The target is UPF0102 protein B5E58_01650 from Eubacteriales.

Target sequence: MENNNIGSFGEDVTERQLLKKGYEILKRNFRKKCGEIDIIAKKDDTIAFVEVKTRINPVMGLPREAVDIRKQKHIKDTAMLYISENQFYDTNFRFDVAEVMILDKNVYFNYIENAFF

Starting antibody Fv, numbered sequentially along each chain: VH: QVQLQQSGPRLVRPSQTLSLTCAISGDSITAKSVSWSWIRQSPSRGLEWLGRTYYRSRWYNDYAVSVKSRITVNPDTSRNQFTLQLNSVTPEDTALYYCARLPEYTDDGVFNTGHYWGQGTLVTVSS VL: QSALTQPASVSGSPGQSITISCTGTSSDIGKYDDVNWYQQHPDKAPKVLLYEYLIRGSGVSSRFSGSKSGNTASLTISGLQAEDQADYHCSSKADGNYWVFGGGTKLTVL

Backbone model:
């Protein structure tokens, strides 16, 4: 298994998959005091704020792990700062989740648009 | 940990067959989403992919056009190894030969992360 | 002769950023995302740096990054260090289900 860079690997995979889907990558790892956004991407007139979840050899647990309410707020607050700083006031946006699963050296990718509001 | 260990003669006469073996540990030669390749390196040609074998419900082979008429790559599941045979060699086949486990992208978007290379075997073709 | 074109050599000073290009055709780099970059030190086997043109291999520093546009893939090394002095090779999937390599680039760190 790849060492200590698992979050970065998941983001690399997600970036590659988003580019394949026709997105433009605007920013990675956008950090503010109120939170962090893993990937900010744009396609057509929509900006996606993407949370990347990476799991290695997951053990069966909950069917789906939702982004908890506190983290959702941090992401939303951070997204508003990004929108303000870049003056995207008339742009559609959504909050997405990318799931990257590594199982026995194989990588699986699942992308969830509008994962929360 | 996947390891690839090479063996075989280092000196081959012109017109003979170059034969090398690559033993695999830490993975199965029938592993999905990967292939088992031979690649050589020389000052004049750089790195050159020669061919591969892989298992997808049956065995498949692909060979570079430049060597297609002379090359065979054979898997051996019982020994978990694969071989290179290159017939009718000339001094231009003198090179450092590597075996490699290379990921292959599948149709369903699944891919393997592991790239592993053997240690290399310098083969000289000379009288 | 290489199917992919790389500069024969590139140099930089410690701390600088450099970019190595790998140019192919619409039958390889222009068509497939299966593009790899390898680092090779003297007397060592190549070690993968990037695959799928931008995904870092295990243990690879974030100083290495990749991109692809049209028929050209690029490897960027930021914050050059002495240990980056090596040969760098690119490879790509090509029509006919083959792999092709570039001619290699010698990086010298001054």
């Amino acid at each position: 298994m790849e060492n200590n860079n698992i979050g970065s690997f998941g983001e690399d995979v997600t970036e590659r998959q988003l580019l394949k889907k026709g997105y433009e990558i605007l920013k990675r790892n956008f950090r503010k005091k109120c939170g962090e956004i893993d990937i900010i991407a744009k396609k057509d007139d929509t900006i996606a704020f993407v949370e990347v979840k990476t799991r290695i050899n997951p053990v069966m647990g909950l069917p789906r792990e939702a982004v908890d309410i506190r983290k959702q707020k941090h992401i939303k607050d951070t997204a508003m700062l990004y929108i303000s700083e870049n003056q995207f006031y008339d742009t559609n946006f959504r909050f997405d989740v990318a799931e990257v699963m590594i199982l026995d050296k194989n990588v699986y990718f699942n992308y969830i648009e509008n994962a929360f509001f | 940990q996947v390891q690839l260990q090479q063996s075989g003669p280092r000196l081959v006469r012109p017109s003979q067959t170059l034969s090398l073996t690559c033993a695999i540990s830490g993975d199965s030669i029938t592993a999905k989403s990967v292939s088992w390749s031979w690649i050589r390196q020389s000052p004049s040609r750089g790195l050159e992919w020669l061919g591969r074998t892989y298992y997808r419900s049956r065995w498949y082979n692909d060979y570079a056009v430049s060597v297609k008429s002379r090359i065979t790559v054979n898997p051996d599941t019982s020994r978990n190894q694969f071989t290179l045979q290159l017939n009718s060699v000339t001094p231009e086949d003198t090179a450092l030969y590597y075996c490699a486990r290379l990921p292959e992208y599948t149709d369903d978007g699944v891919f393997n992360t592991g790239h592993y290379w053997g240690q290399g075997t310098l083969v000289t073709v000379s009288s | 002769q290489s199917a992919l074109t790389q500069p024969a050599s590139v140099s930089g000073s410690p701390g600088q950023s450099i970019t190595i290009s790998c140019t192919g055709t619409s039958s390889d780099i222009g068509k497939y995302d299966d593009v790899n970059w390898y680092q090779q030190h003297p007397d060592k086997a190549p070690k993968v740096l990037l695959y799928e043109y931008l995904i870092r291999g295990s243990g690879v520093s974030s100083r290495f990054s990749g991109s692809k546009s049209g028929n050209t893939a690029s490897l960027t090394i930021s914050g050059l260090q002495a240990e980056d002095q090596a040969d760098y090779h690119c490879s790509s999937k090509a029509d006919g289900n083959y792999w092709v390599f570039g001619g290699g680039t010698k990086l010298t760190v001054l």

All structures and binding outcomes described here are computed predictions, not measurements.

Step 1 makes the light-chain change R56N in CDR-L2, which is predicted to be severely damaging relative to the starting design, the first incumbent. Arg56 holds Asp12 of the target helix through both a salt bridge and a backbone hydrogen bond, although it also lies near the like charge of target Arg28. With asparagine, the antibody cannot be placed reliably on the target. The shorter, neutral side chain cannot form the salt bridge, a loss that probably outweighs any relief from repulsion. Arg56 stays.

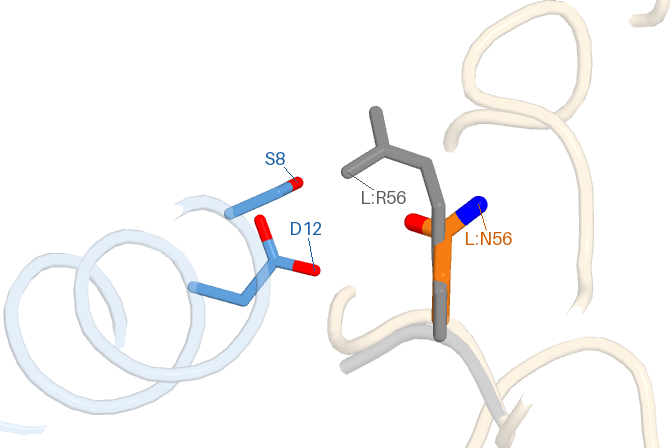
Light-chain R56N is overlaid on the incumbent's pose, with the old side chain in gray, the new one in orange and target Ser8 and Asp12 in blue. Each close-up shows one of several predicted models, with close polar atoms joined by dashes; the discussion ignores those that don't recur across predictions.

Step 2 introduces heavy-chain F111M in CDR-H3, and the modelled interface deteriorates sharply. Phe111 rests against Val13 of the target helix and Val107 of a target strand, while its backbone hydrogen-bonds to that of Val107. The methionine variant has no dependable binding geometry and is discarded. Methionine is also hydrophobic, so the likely deficit is shape: a flexible chain replaces a broad, rigid ring spanning both valines.

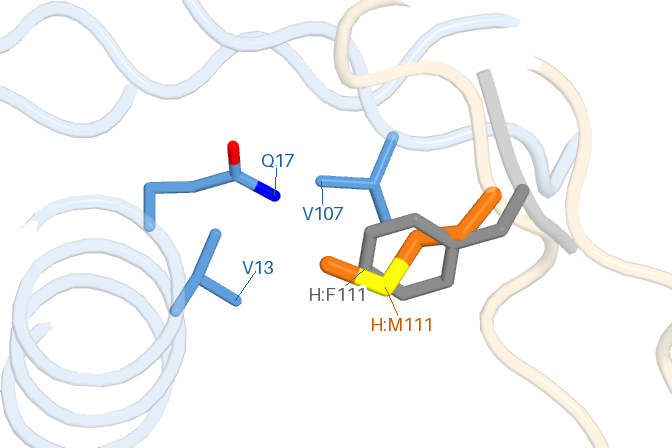
Heavy-chain F111M is shown with target Val13, Gln17 and Val107.

In step 3, heavy-chain T113P, in the same loop, is predicted to be damaging. Thr113 contacts target Phe9 and Val107 and shares a main-chain hydrogen bond with target Lys105. Proline lacks an amide hydrogen and restricts the backbone, either of which could disturb that pairing, though the variant's position is too uncertain to tell. The incumbent keeps threonine.

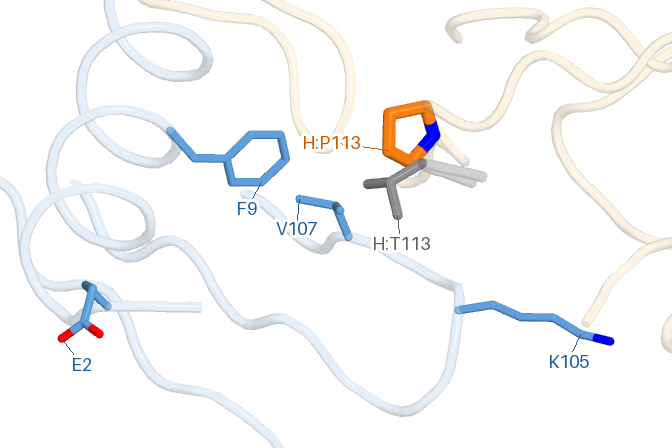
Heavy-chain T113P is shown with target Glu2, Phe9, Lys105 and Val107.

Step 4 makes heavy-chain K32N in CDR-H1, and the modelled interface improves. Lysine and asparagine both only graze target Asn106, so the contacts do not explain the gain. Removing a positive charge from a loop that approaches target Lys105 might help, but this is conjecture. The variant becomes the incumbent.

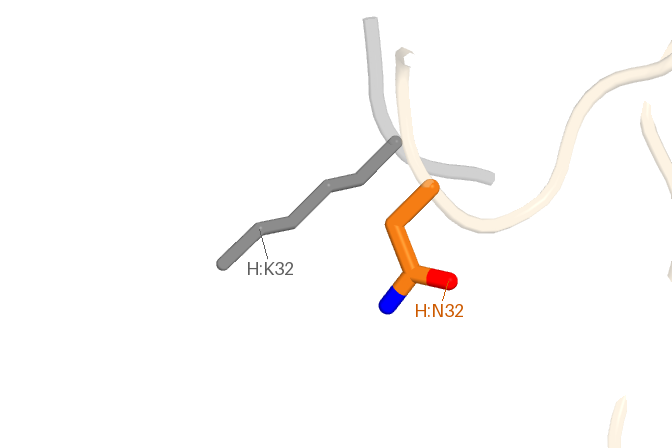
Heavy-chain K32N is shown with no target residue near enough to draw.

Light-chain E52A, the CDR-L2 change of step 5, is predicted to be highly damaging. Glu52 lies against Arg16 of the target helix and forms a salt bridge with it. Alanine offers neither the reach nor the charge, and no convincing complex emerges. Pairing with this arginine appears to be important, and Glu52 is retained.

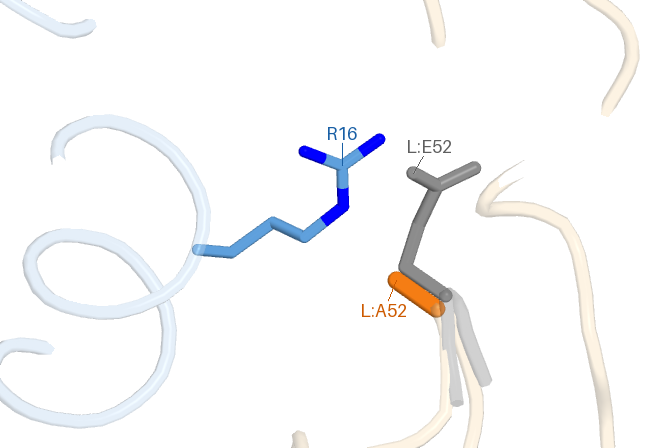
Light-chain E52A is overlaid on the incumbent's pose beside target Arg16.

With heavy-chain V110R in CDR-H3, step 6, the modelled interface deteriorates. Val110 sits against Tyr108 of the target strand. Arginine preserves that contact and adds a hydrogen bond to the tyrosine, but an extra bond need not be a net gain. The cost of ordering a long side chain and partly stripping water from its charge may exceed the benefit. Valine remains.

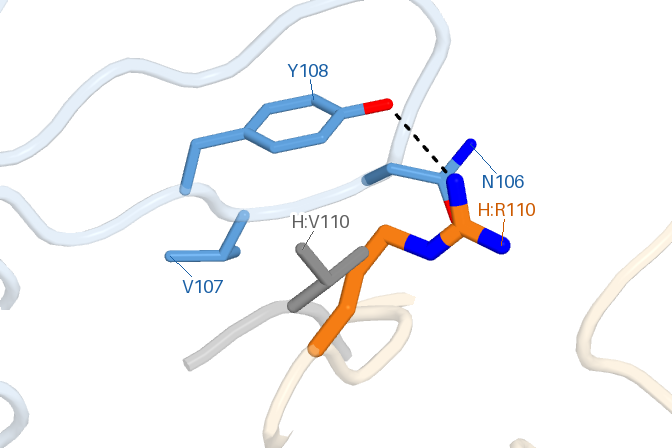
Heavy-chain V110R is shown with target Asn106, Val107 and Tyr108.

Step 7 tries light-chain R56F, and the prediction is that it is severely damaging. In the incumbent, Arg56 lies against target Asp12, with its salt bridge and backbone hydrogen bond intact. Phenylalanine supplies bulk without charge and leaves the docking uncertain. Since a small polar residue and a large aromatic one both fare badly, positive charge is the likeliest requirement. The change is dropped.

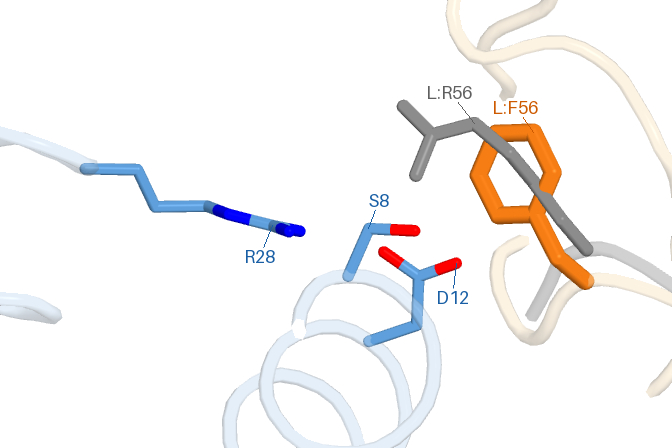
Light-chain R56F is overlaid on the incumbent's pose with target Ser8, Asp12 and Arg28.

Step 8 places light-chain D33Y in CDR-L1, and the modelled interface deteriorates greatly. Asp33 contacts target Arg16 and, like light-chain Glu52, forms a salt bridge with it. Tyrosine removes the charge and adds a ring that may crowd the helix, and the variant finds no reliable placement. Together with step 5, this suggests that neither carboxylate can cover for the other. Asp33 is kept.

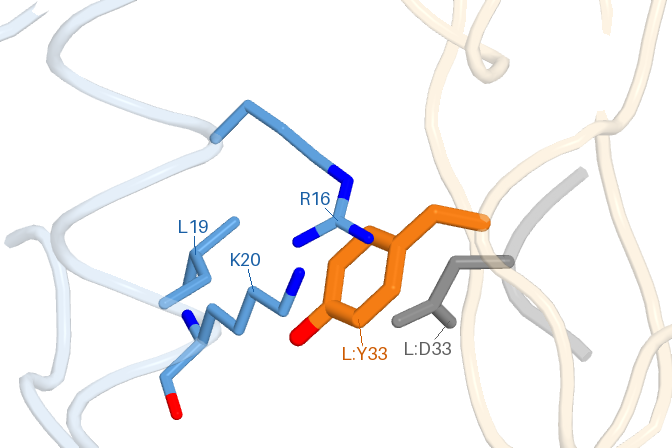
Light-chain D33Y is overlaid on the incumbent's pose with target Arg16, Leu19 and Lys20.

In step 9, light-chain L54Y in CDR-L2 is predicted to be very damaging. Leu54 fits against target Asp12, Glu15 and Arg16, a reminder that charged residues have carbon stems on which a nonpolar group can rest. Tyrosine may be too large and rigid for this space, although there is no trustworthy structure of the variant complex to confirm it. The incumbent stands.

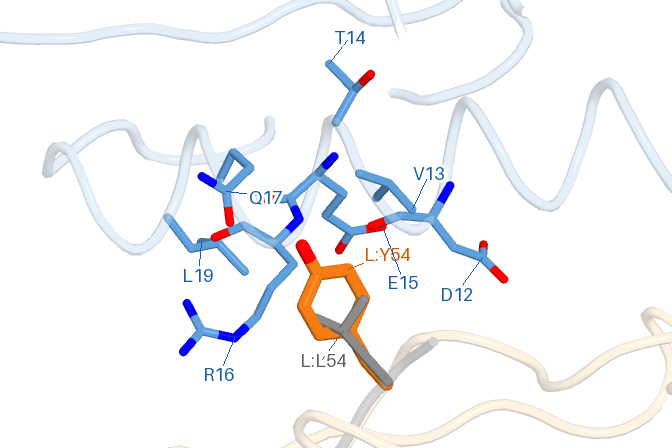
Light-chain L54Y is overlaid on the incumbent's pose among target residues including Asp12, Glu15 and Arg16.

Step 10 introduces heavy-chain S33Y in CDR-H1, which is predicted to be advantageous. Serine scarcely reaches target Asn106, whereas tyrosine packs against it. The ring probably fills unused space beside the strand. Unlike the tyrosines of the two preceding steps, it replaces a residue that makes little contact of its own. S33Y joins K32N in the incumbent.

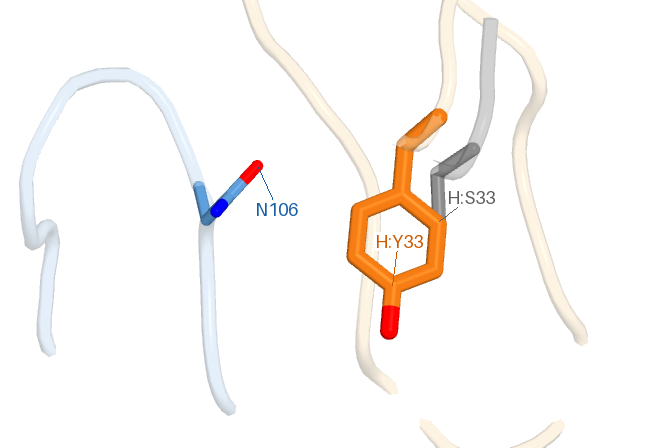
Heavy-chain S33Y is shown with target Asn106.

Heavy-chain F111Y, in step 11, is predicted to be tolerated, with no clear gain or loss. Tyrosine keeps the packing and backbone hydrogen bond with target Val107, but the contact with target Val13 disappears, as does that between heavy-chain Thr113 and target Phe9. Set beside the methionine result, this points to the aromatic ring as the feature that matters. The incumbent retains phenylalanine.

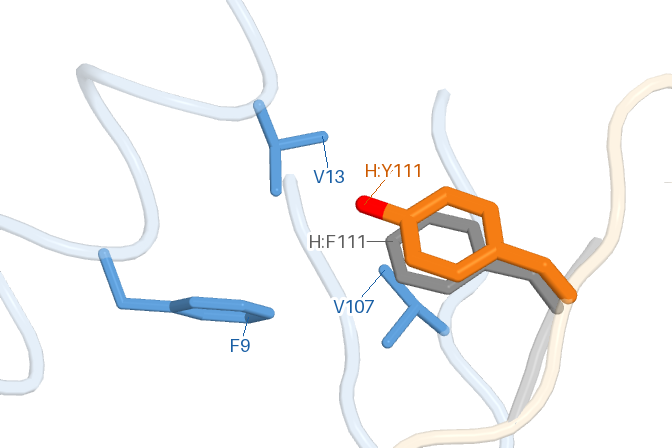
Heavy-chain F111Y is shown with target Phe9, Val13 and Val107.

Step 12 makes heavy-chain N112L in CDR-H3, and the modelled interface deteriorates. Asn112 leans on target Lys105 and hydrogen-bonds to target Asn106. Leucine is similar in size and touches both residues, but its side chain cannot form a hydrogen bond. Nonpolar contact seems a poor substitute at this polar spot, and the change is set aside.

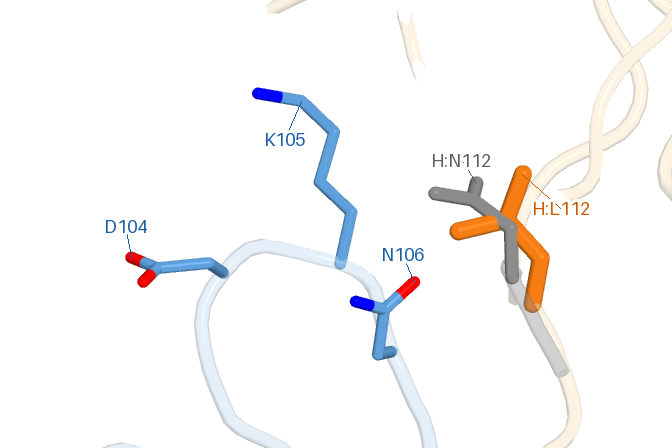
Heavy-chain N112L is shown with target Asp104, Lys105 and Asn106.

Step 13 makes heavy-chain N112S at the same position, and the modelled interface improves. In place of asparagine's contacts, serine hydrogen-bonds to the backbone of target Lys105. Elsewhere, heavy-chain Asp27 comes to rest against that lysine, while heavy-chain Thr113 loses contact with target Phe9. A smaller polar residue may let the heavy-chain loops settle more closely around Lys105. N112S is carried forward with K32N and S33Y.

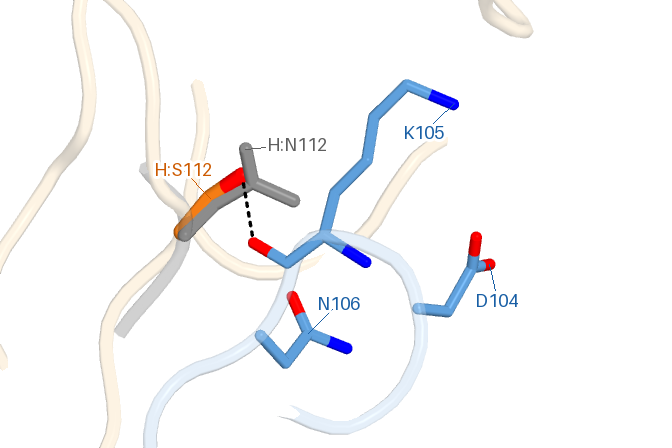
Heavy-chain N112S is shown with target Asp104, Lys105 and Asn106.

In step 14, heavy-chain D27G in CDR-H1 is predicted to be strongly damaging. Glycine deletes the side chain that now meets target Lys105, and the arrangement of the complex becomes doubtful. Lost packing, the removal of a negative charge near the lysine and a floppier loop could all contribute, and this variant cannot separate them. Asp27 stays.

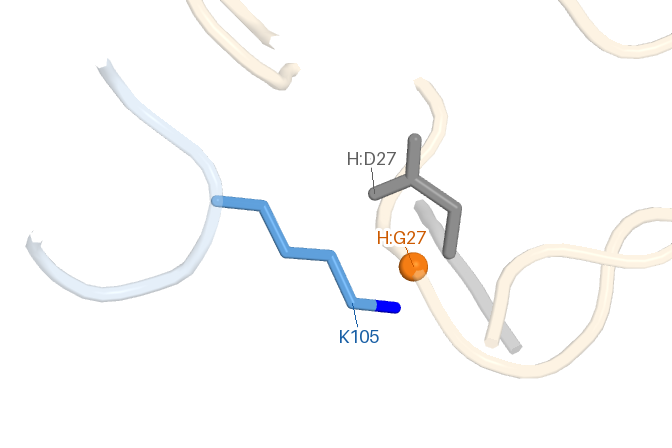
Heavy-chain D27G is shown with target Lys105.

With light-chain L54R, step 15, the modelled interface deteriorates markedly. Arginine contacts target Glu15 and forms a salt bridge with it, but gives up leucine's packing against target Asp12 and Arg16. Light-chain Arg56 also loses its backbone hydrogen bond to Asp12. As with tyrosine, a larger residue appears to spoil the fit of CDR-L2 along the helix, and the new ion pair does not compensate. Leucine is retained.

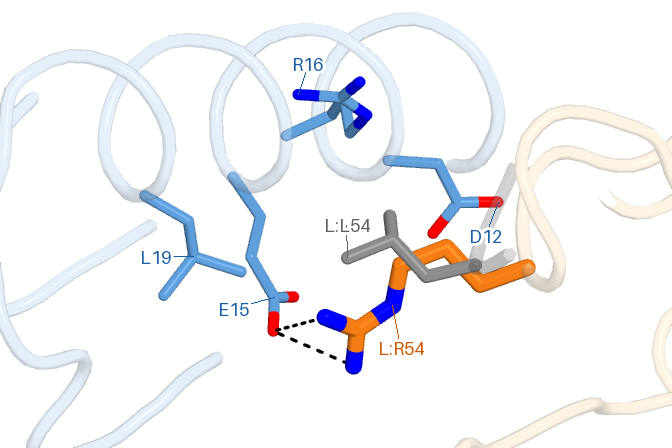
Light-chain L54R is shown with target Asp12, Glu15, Arg16 and Leu19.

Step 16 introduces heavy-chain T113Y, which is predicted to be tolerated. In the incumbent, Thr113 bonds to the backbone of target Lys105 through both its main chain and its hydroxyl. Tyrosine keeps the main-chain bond and trades the other for packing against target Phe9 and Val107, while heavy-chain Gly109 gains a backbone hydrogen bond with target Phe109. These effects seem to cancel, and the contrast with proline suggests that the backbone matters more here than side-chain size. The incumbent is unchanged.

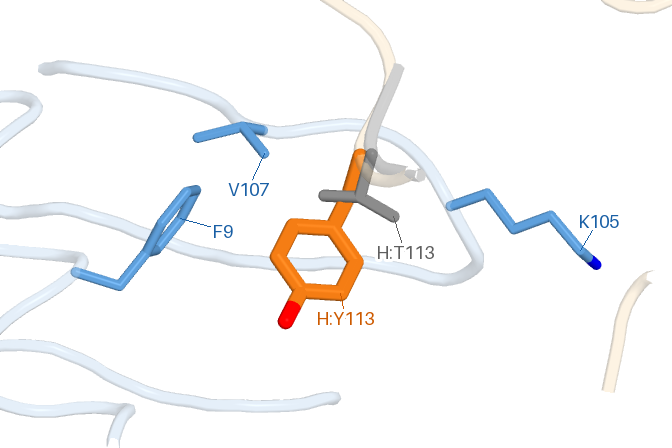
Heavy-chain T113Y is shown with target Phe9, Lys105 and Val107.

The best design overall is the incumbent from step 13, carrying heavy-chain K32N, S33Y and N112S. Its interface is modelled with confidence and is predicted to be far better than that of the starting design.

Final sequence: VH: QVQLQQSGPRLVRPSQTLSLTCAISGDSITANYVSWSWIRQSPSRGLEWLGRTYYRSRWYNDYAVSVKSRITVNPDTSRNQFTLQLNSVTPEDTALYYCARLPEYTDDGVFSTGHYWGQGTLVTVSS VL: QSALTQPASVSGSPGQSITISCTGTSSDIGKYDDVNWYQQHPDKAPKVLLYEYLIRGSGVSSRFSGSKSGNTASLTISGLQAEDQADYHCSSKADGNYWVFGGGTKLTVL

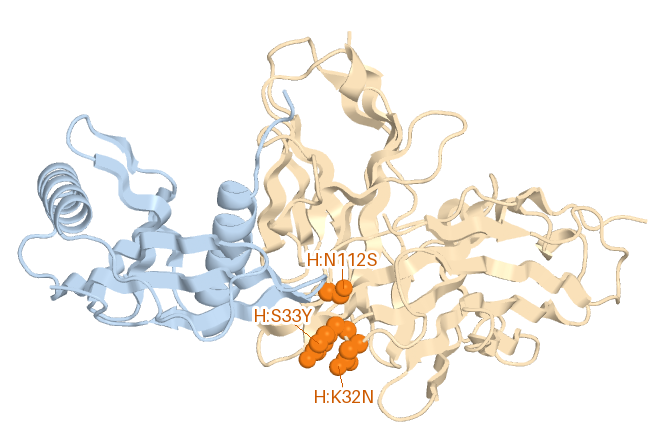
The whole final complex is shown with the target in pale blue, the binder in pale orange and the side chains that differ from the start as orange spheres.

Along the target helix, the predictions favor matched charges around compact nonpolar side chains. Light-chain Asp33 and Glu52 both pair with target Arg16, and light-chain Arg56 pairs with target Asp12. Light-chain Leu54 supplies close packing alongside Ile55, which contacts target Phe9, Asp12, Val13 and Arg16 but is never varied.

Along the target loop and strand from Lys105 to Tyr108, they favor backbone pairing through heavy-chain positions 111 and 113, with an aromatic ring at 111 and either threonine or tyrosine at 113. The other heavy-chain preferences are a compact hydrophobic residue at 110, a small hydrogen-bonding one at 112, aspartate at 27 beside target Lys105, tyrosine at 33 against target Asn106 and, for unclear reasons, asparagine over lysine at 32.

The predictions disfavor removing any of the light-chain salt bridges or enlarging light-chain Leu54. In the heavy chain, they disfavor glycine at 27, arginine at 110, methionine at 111, leucine at 112 and proline at 113. At both positions where it is tried, replacing a well-seated aliphatic residue with arginine adds a polar bond yet leaves a poorer modelled interface.